Designing a minibinder against a putative HTH-type transcriptional regulator from Moorella

Target sequence: MKGIDFMKAEFFKALAHPTRVRIINLLFYDERCVCELMNELDLEQPNVSQHLAILRKQDIVDTTKKGLQVFYRIADPHIITLMKLVEEIISDKLIINTSLTQKSNKT

Starting binder sequence: GIEGLSPAERREYLRKINIIVGFLEYMSGGPEDPEEVRELYRLYRLMQRMGLAAVREVYRRVERIDEELEDPREIARASKRAVRRVARRAAQ

Modelled complex:
Amino acid sequence: MKGIDFMKAEFFKALAHPTRVRIINLLFYDERCVCELMNELDLEQPNVSQHLAILRKQDIVDTTKKGLQVFYRIADPHIITLMKLVEEIISDKLIINTSLTQKSNKT
Amino acid sequence: GIEGLSPAERREYLRKINIIVGFLEYMSGGPEDPEEVRELYRLYRLMQRMGLAAVREVYRRVERIDEELEDPREIARASKRAVRRVARRAAQ
């Protein structure tokens, strides 16, 4: 029996890889094909496709297929909000001297 | 191989291989199984050993398979067979 806590865990597991975080950041404002993602990530096609499959399985990214070509985009704008909040948490920990300018820019 | 290809031909060659591999993964439904991941890499390497004419042939066959079949897993299986079949003929 799998409840909401298990579903949340599976969702976070899909995000828990630096390559997949980078993919999400690259998709923030525009859809991209796999070729564009390969270029930005400097990774081979099967590696990029494998990461995209993990994100797709959790509905983090949506797809559009045009012929053989597959395009990817963020499925839900709440995911963008979530990732920005994670970035703020991390940034606050890294700023020992409490730079207020950096914190105010993220509100 | 990219041996003897013009810059434009090399771009086409690499682009087509990358599109085919991404398509195979997509239609296979997400290869979390290590064996399926290894198969994807083997097919990728196999296409890298083909010349441009063979890659064009694979691309055309996969396009026809995608147009003629509806079930993604059947499309993936037929497309993988097409890659292997063309590779075998290119090696002769």

All structures and binding changes described here come from computational prediction, and none was observed in an experiment.

The first variant combined I19Q and Y59F and was expected to reduce affinity. The binder's Ile19, in helix 1, had rested against target Leu68 and Gln69, whereas glutamine reached only Gln69. Phe59, in helix 3, still met target Leu68, but binder Tyr26 lost its hydrogen bond to target Thr63. A polar side chain may have been a poorer neighbour for that leucine. Neither mutation was kept.

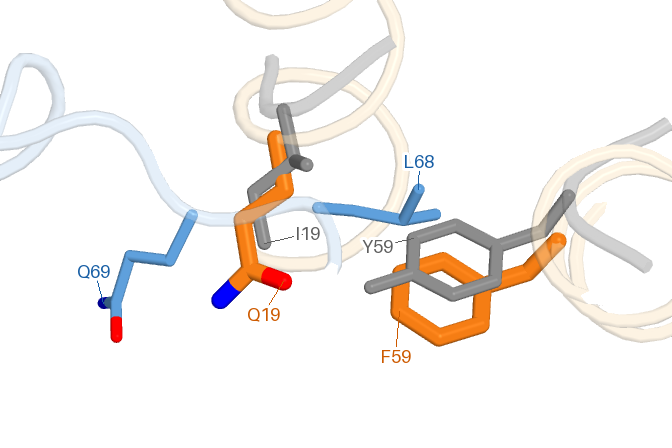
I19Q and Y59F beside target Leu68 and Gln69, with old side chains in gray, new ones in orange and target residues in blue. Dashes in these pictures mark polar contacts in a single prediction; the text counts only contacts that most of the models share.

With G22D and E25F, both in helix 1, the design was expected to be a much stronger binder. Gly22 had hardly reached the target, but aspartate lay against target Val34 and Tyr72 and hydrogen-bonded to Ser49 and Tyr72. Phe25 gave up the glutamate's salt bridge to target Arg56 and extended its contact from Ser49 to Pro46 and Gln50. Pairing a carboxylate with two hydroxyls and laying a ring across a helix surface could both have helped. This became the running best.

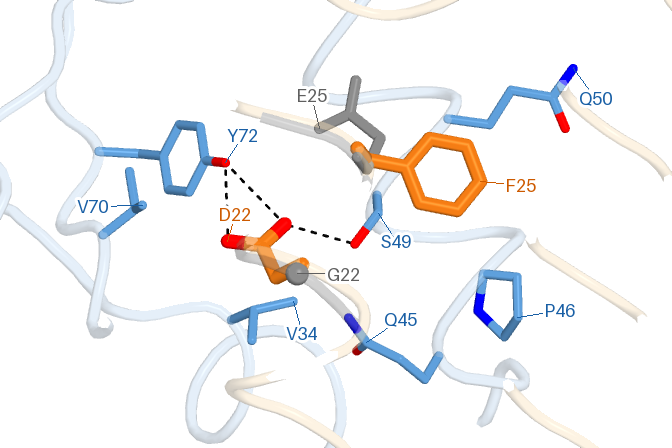
G22D and E25F with target Val34, Pro46, Ser49, Gln50 and Tyr72.

D22L, F25H and D66E together were expected to reduce affinity sharply. No reliable bound structure emerged, so the contacts could not be compared. Leucine cannot form the side-chain hydrogen bonds of binder Asp22, and histidine is more polar than Phe25, so either was a plausible cause.

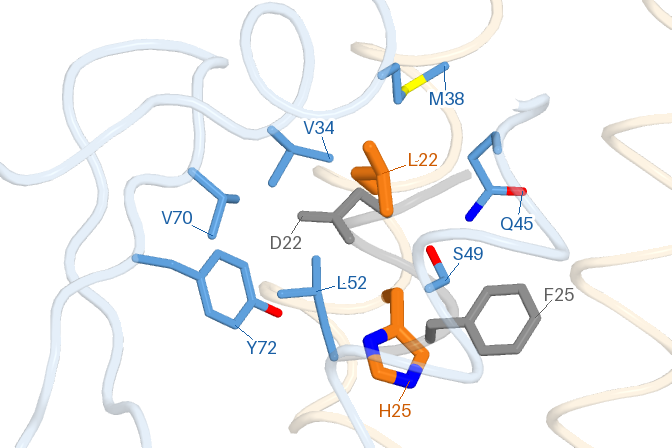
D22L and F25H near target Val34, Ser49 and Tyr72.

N18D, V21M and V62L were expected to enhance affinity. In helix 1, Asp18 stayed against target Cys35 and Gln45 but lost Met38 and a backbone hydrogen bond to Gln45, while Met21 kept Gln45 and lost Pro46. Leu62, in helix 3, touched target Leu68 as valine had. These changes did not explain the gain, although hydrogen bonds appeared elsewhere, from binder Tyr26 to target Thr63 and from binder Tyr41 to target Gln50. All three mutations entered the running best.

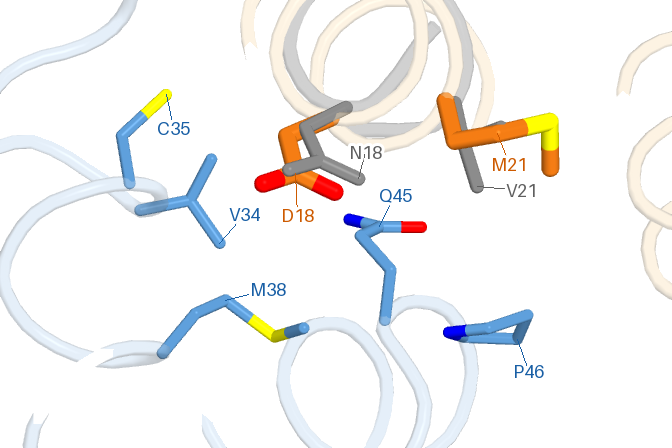
N18D and V21M beside target Cys35, Met38, Gln45 and Pro46.

A much weaker binder was expected from D18N, F25L and P31D. Asn18 regained target Met38, but Leu25 retained only Ser49 of the three target residues that phenylalanine had covered. Asp31, in the loop after helix 1, made no lasting contact, and binder Glu32 lost its salt bridge to target Lys57. The missing ring and charge pair were both likely costs. The running best was unchanged.

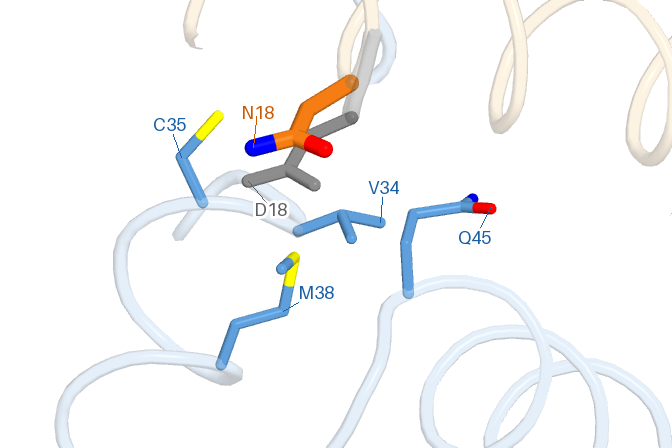
D18N with target Cys35, Met38 and Gln45.

The variant carrying E32K, Y44F and E63D was expected to reduce affinity greatly. Lys32 replaced the loop's salt bridge to target Lys57 with a like charge that scarcely touched it. Binder Phe44, in helix 2, kept target Gln45 and Pro46 but lost Glu44, and the shorter Asp63 in helix 3 fell away from target Leu68. Each mutation removed a contact, so none could be singled out.

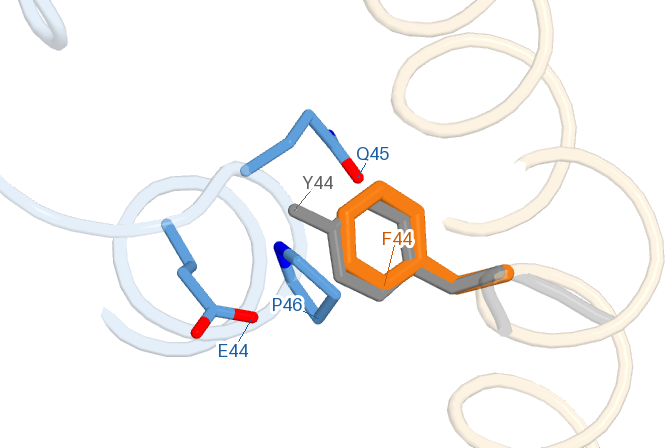
Y44F beside target Glu44, Gln45 and Pro46.

Y26L with E63Y was expected to give a weaker binder. Tyr26, in helix 1, had spanned target Arg56, Thr63, Lys65 and Val70 and hydrogen-bonded to Thr63. Leucine reached only Arg56 and Val70. Tyr63 added target Gly67 to the Leu68 contact, which apparently did not make up for the lost ring and hydroxyl.

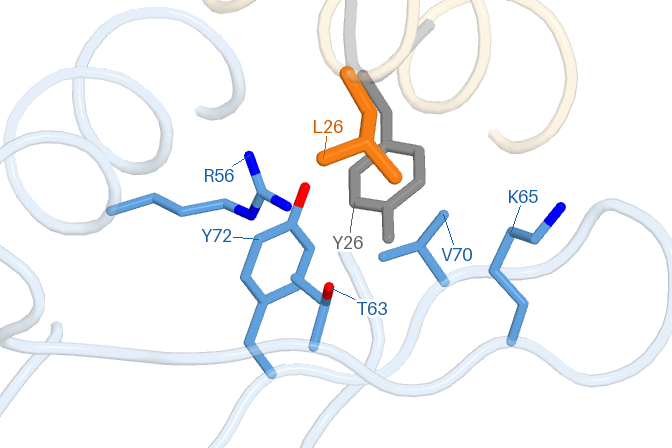
Y26L among target Arg56, Thr63, Lys65 and Val70.

Combining I19G, F23H and E32L was expected to reduce affinity substantially. Gly19 gave up nearly all the isoleucine's contact with target Cys35, Leu68 and Gln69, and glycine also tends to destabilize helices. His23, one turn along, kept target Leu68 and hydrogen-bonded to Lys65. Leu32 exchanged the salt bridge for a backbone hydrogen bond to target Gln50. The binder also shifted on the target, and its Asp22 lost the bond to target Ser49, suggesting a wider disturbance.

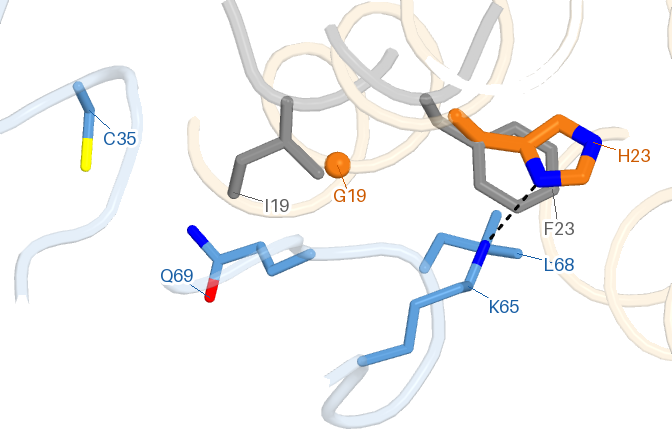
I19G and F23H near target Cys35, Lys65, Leu68 and Gln69.

G30M, E32K and D66E were expected to make a far weaker binder. In the loop, Met30 leaned on target Leu52 and Ala53 but lost the glycine's backbone hydrogen bond to Lys57, while Lys32 put a positive charge close to that same lysine. Glu66, in helix 3, preserved the salt bridge to target Lys65 and added contact with Leu68. Repulsion at the loop was therefore a likelier cause than the longer acid.

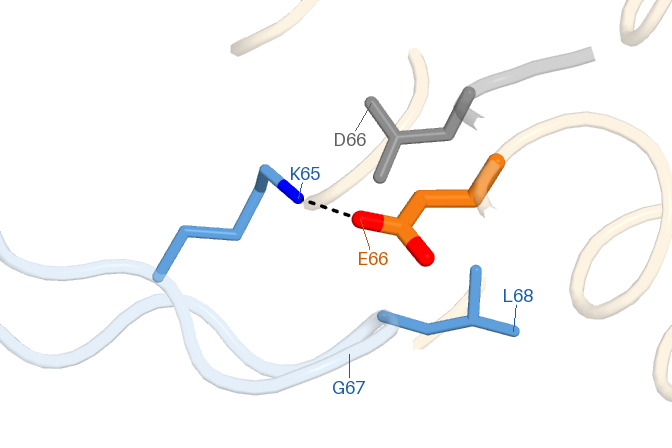
D66E with target Lys65, Gly67 and Leu68.

For G30V, Y59W and L62F, affinity was expected to stay about the same. Val30 lost the backbone bond to target Lys57 and only grazed Ala53, although binder Pro31 now settled against that alanine. Trp59 and Phe62 both still met target Leu68. This face of helix 3 seemed to accept larger rings without evident benefit, and the mutations were not kept.

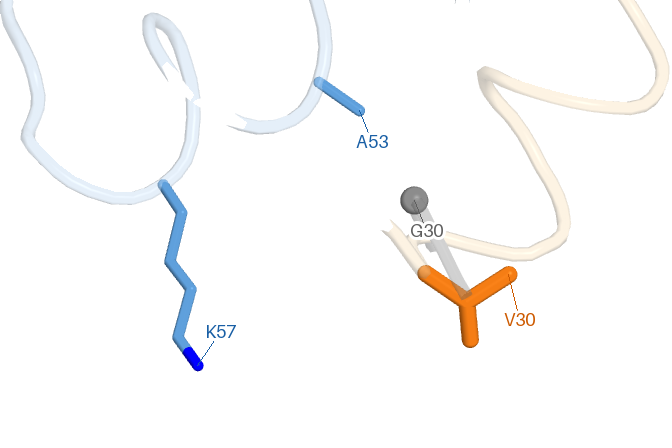
G30V near target Ala53 and Lys57.

F23L, E32R and Y41E were expected to reduce affinity. Leu23 preserved contact with target Lys65 and Leu68, but Arg32 lost the salt bridge and found no stable partner. In helix 2, Glu41 largely lost the tyrosine's contact with target Pro46, along with its hydrogen bond to Gln50. These losses pointed more toward binder positions 32 and 41 than toward 23.

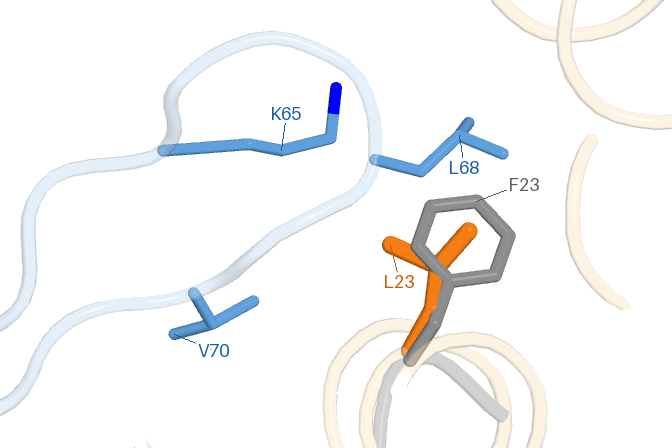
F23L beside target Lys65, Leu68 and Val70.

The pair F25L and E32D was expected to yield a much weaker binder. Asp32 kept the salt bridge to target Lys57, while Leu25 again lost target Pro46 and Gln50, and binder Tyr41 no longer hydrogen-bonded to Gln50. With the charge pair intact, this strengthened the inference that position 25 needed a broad ring as well as hydrophobicity.

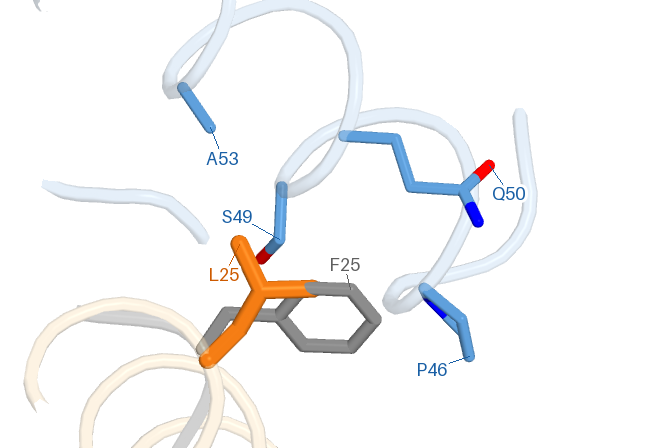
F25L with target Pro46, Ser49, Gln50 and Ala53.

Reduced affinity was expected from R15A, Y44M and E63A. Alanine largely gave up the contact of binder Arg15, in helix 1, with target Cys35, and that of Glu63 with target Leu68. Met44 held only target Pro46, where tyrosine had also covered Glu44 and Gln45. Thinner contact at several sites probably added up.

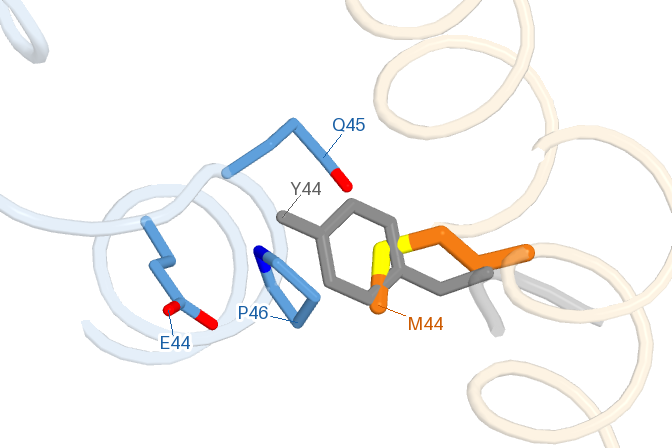
Y44M near target Glu44, Gln45 and Pro46.

F23Y and P31V were expected to leave affinity essentially unchanged. Tyr23 kept target Leu68 but lost Lys65, and Val31 came to rest on target Ala53. Binder Arg15 and Ile19 both lost target Cys35, as they had in several weaker variants, suggesting that those contacts mattered little. The running best stood.

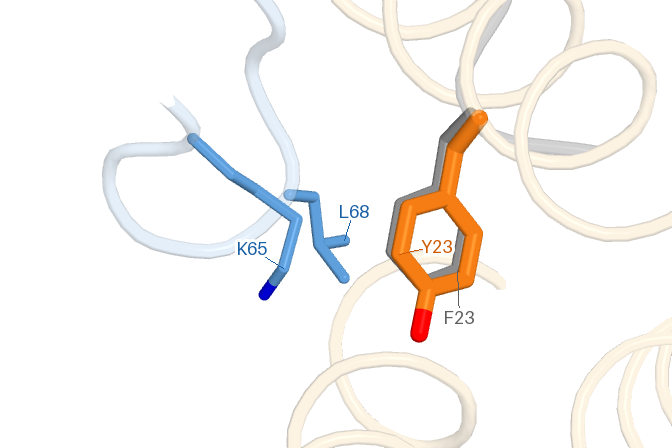
F23Y beside target Lys65 and Leu68.

With R15L, D18F and Y26D, a far weaker binder was expected. The prediction gave no dependable binding arrangement, leaving the cause uncertain. Aspartate lacks the ring with which binder Tyr26 spanned four target residues, and the bulky Phe18 may have fitted poorly near target Cys35 and Gln45.

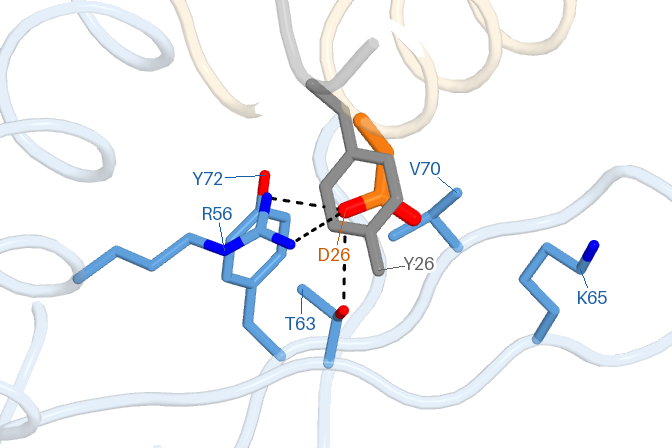
Y26D with target Arg56, Thr63, Lys65 and Val70.

G30D and Y41W were expected to enhance affinity. Asp30 replaced a backbone hydrogen bond to target Lys57 with a salt bridge, while binder Glu32 lost its own bridge to that lysine. Binder Pro31 gained contact with target Ala53 and a backbone bond to Gln50. Trp41 gave up the tyrosine's bond to Gln50 but spread over target Glu44, Pro46 and Asn47. The relocated charge pair and the larger ring may both have contributed, and this variant became the running best.

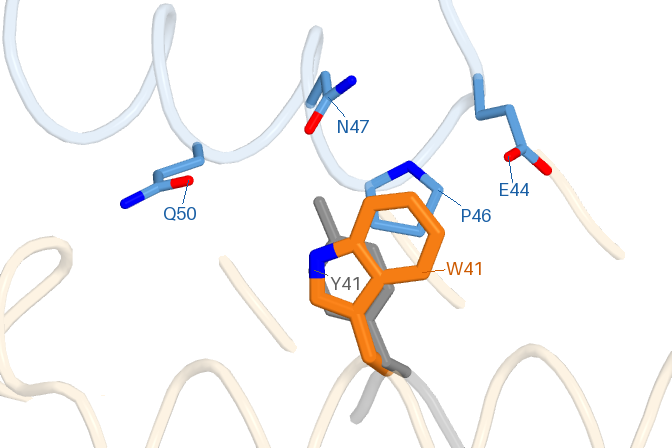
Y41W with target Glu44, Pro46, Asn47 and Gln50.

L62K and E63P were expected to reduce affinity severely. Both original residues had touched target Leu68, but the variant could not be placed on the target with confidence. Proline may have disrupted helix 3, and lysine introduced a charge where only hydrophobic side chains had sat.

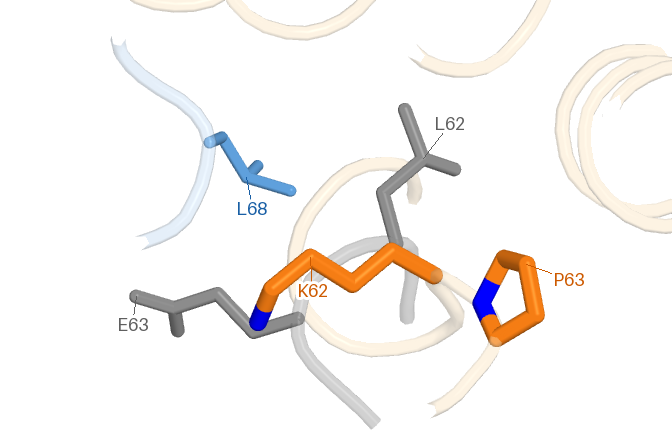
L62K and E63P near target Leu68, with the variant laid onto the earlier design's pose.

F25E, Y26H and E63R were expected to produce a much weaker binder. Glu25 touched target Ser49 and Ala53 but lost Pro46 and Gln50. His26 lost target Lys65 while keeping the other contacts and hydrogen-bonding to Thr63, and Arg63 still met target Leu68. Removal of binder Phe25 was again the leading suspect, though it was never tested alone.

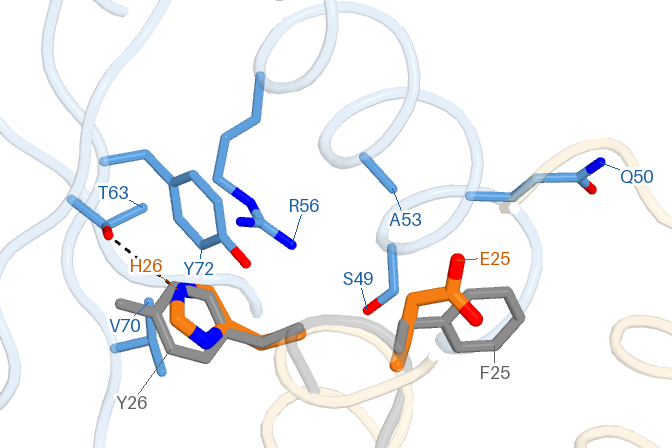
F25E and Y26H among target Ser49, Gln50, Ala53, Arg56, Thr63 and Val70.

A large reduction in affinity was expected for M21L with Y26K. Leu21 kept target Gln45 and added Pro46. Lys26 still reached target Thr63 and Val70, but lost Lys65 and brought its positive charge close to Arg56. Repulsion and the loss of the ring probably outweighed the added contact, and neither mutation was kept.

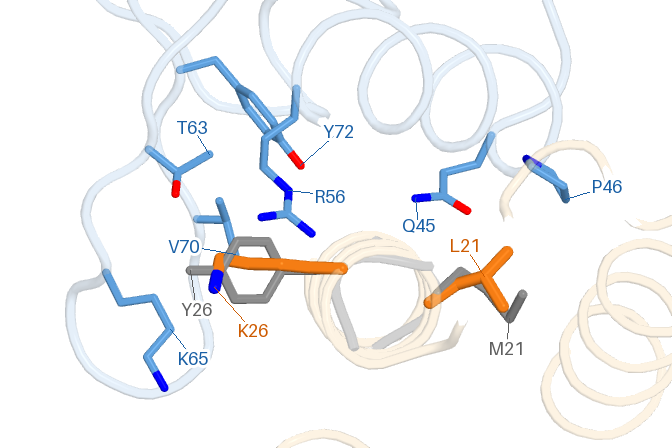
M21L and Y26K with target Gln45, Pro46, Arg56, Thr63 and Val70.

The best design overall carried N18D, V21M, G22D, E25F, G30D, Y41W and V62L. It was expected to be a much stronger binder than the starting design, and its interface was predicted with confidence.

Final binder sequence: GIEGLSPAERREYLRKIDIIMDFLFYMSGDPEDPEEVRELWRLYRLMQRMGLAAVREVYRRLERIDEELEDPREIARASKRAVRRVARRAAQ

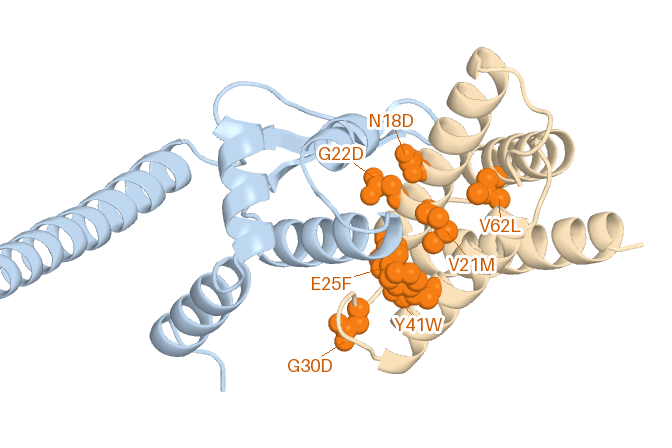
The final complex, with the target in pale blue, the binder in pale orange and side chains that differ from the start as orange spheres.

Although mutations were always tested in groups, the predictions favored an interface centred on three residues of binder helix 1: Asp22 hydrogen-bonding to target Ser49 and Tyr72, Phe25 covering target Pro46, Ser49 and Gln50, and Tyr26 spanning target Arg56, Thr63, Lys65 and Val70. Around these, they favored large rings at binder positions 41 and 44 over target Glu44 and Pro46, and hydrophobic side chains at 19, 23, 59 and 62 around target Leu68. An acid in the loop, at 30 or 32, suited target Lys57, and Asp66 paired with target Lys65. The predictions argued against replacing Asp22, Phe25 or Tyr26, placing positive charges near target Arg56 or Lys57, shortening side chains that reached Leu68, and introducing glycine or proline into the contacting helices.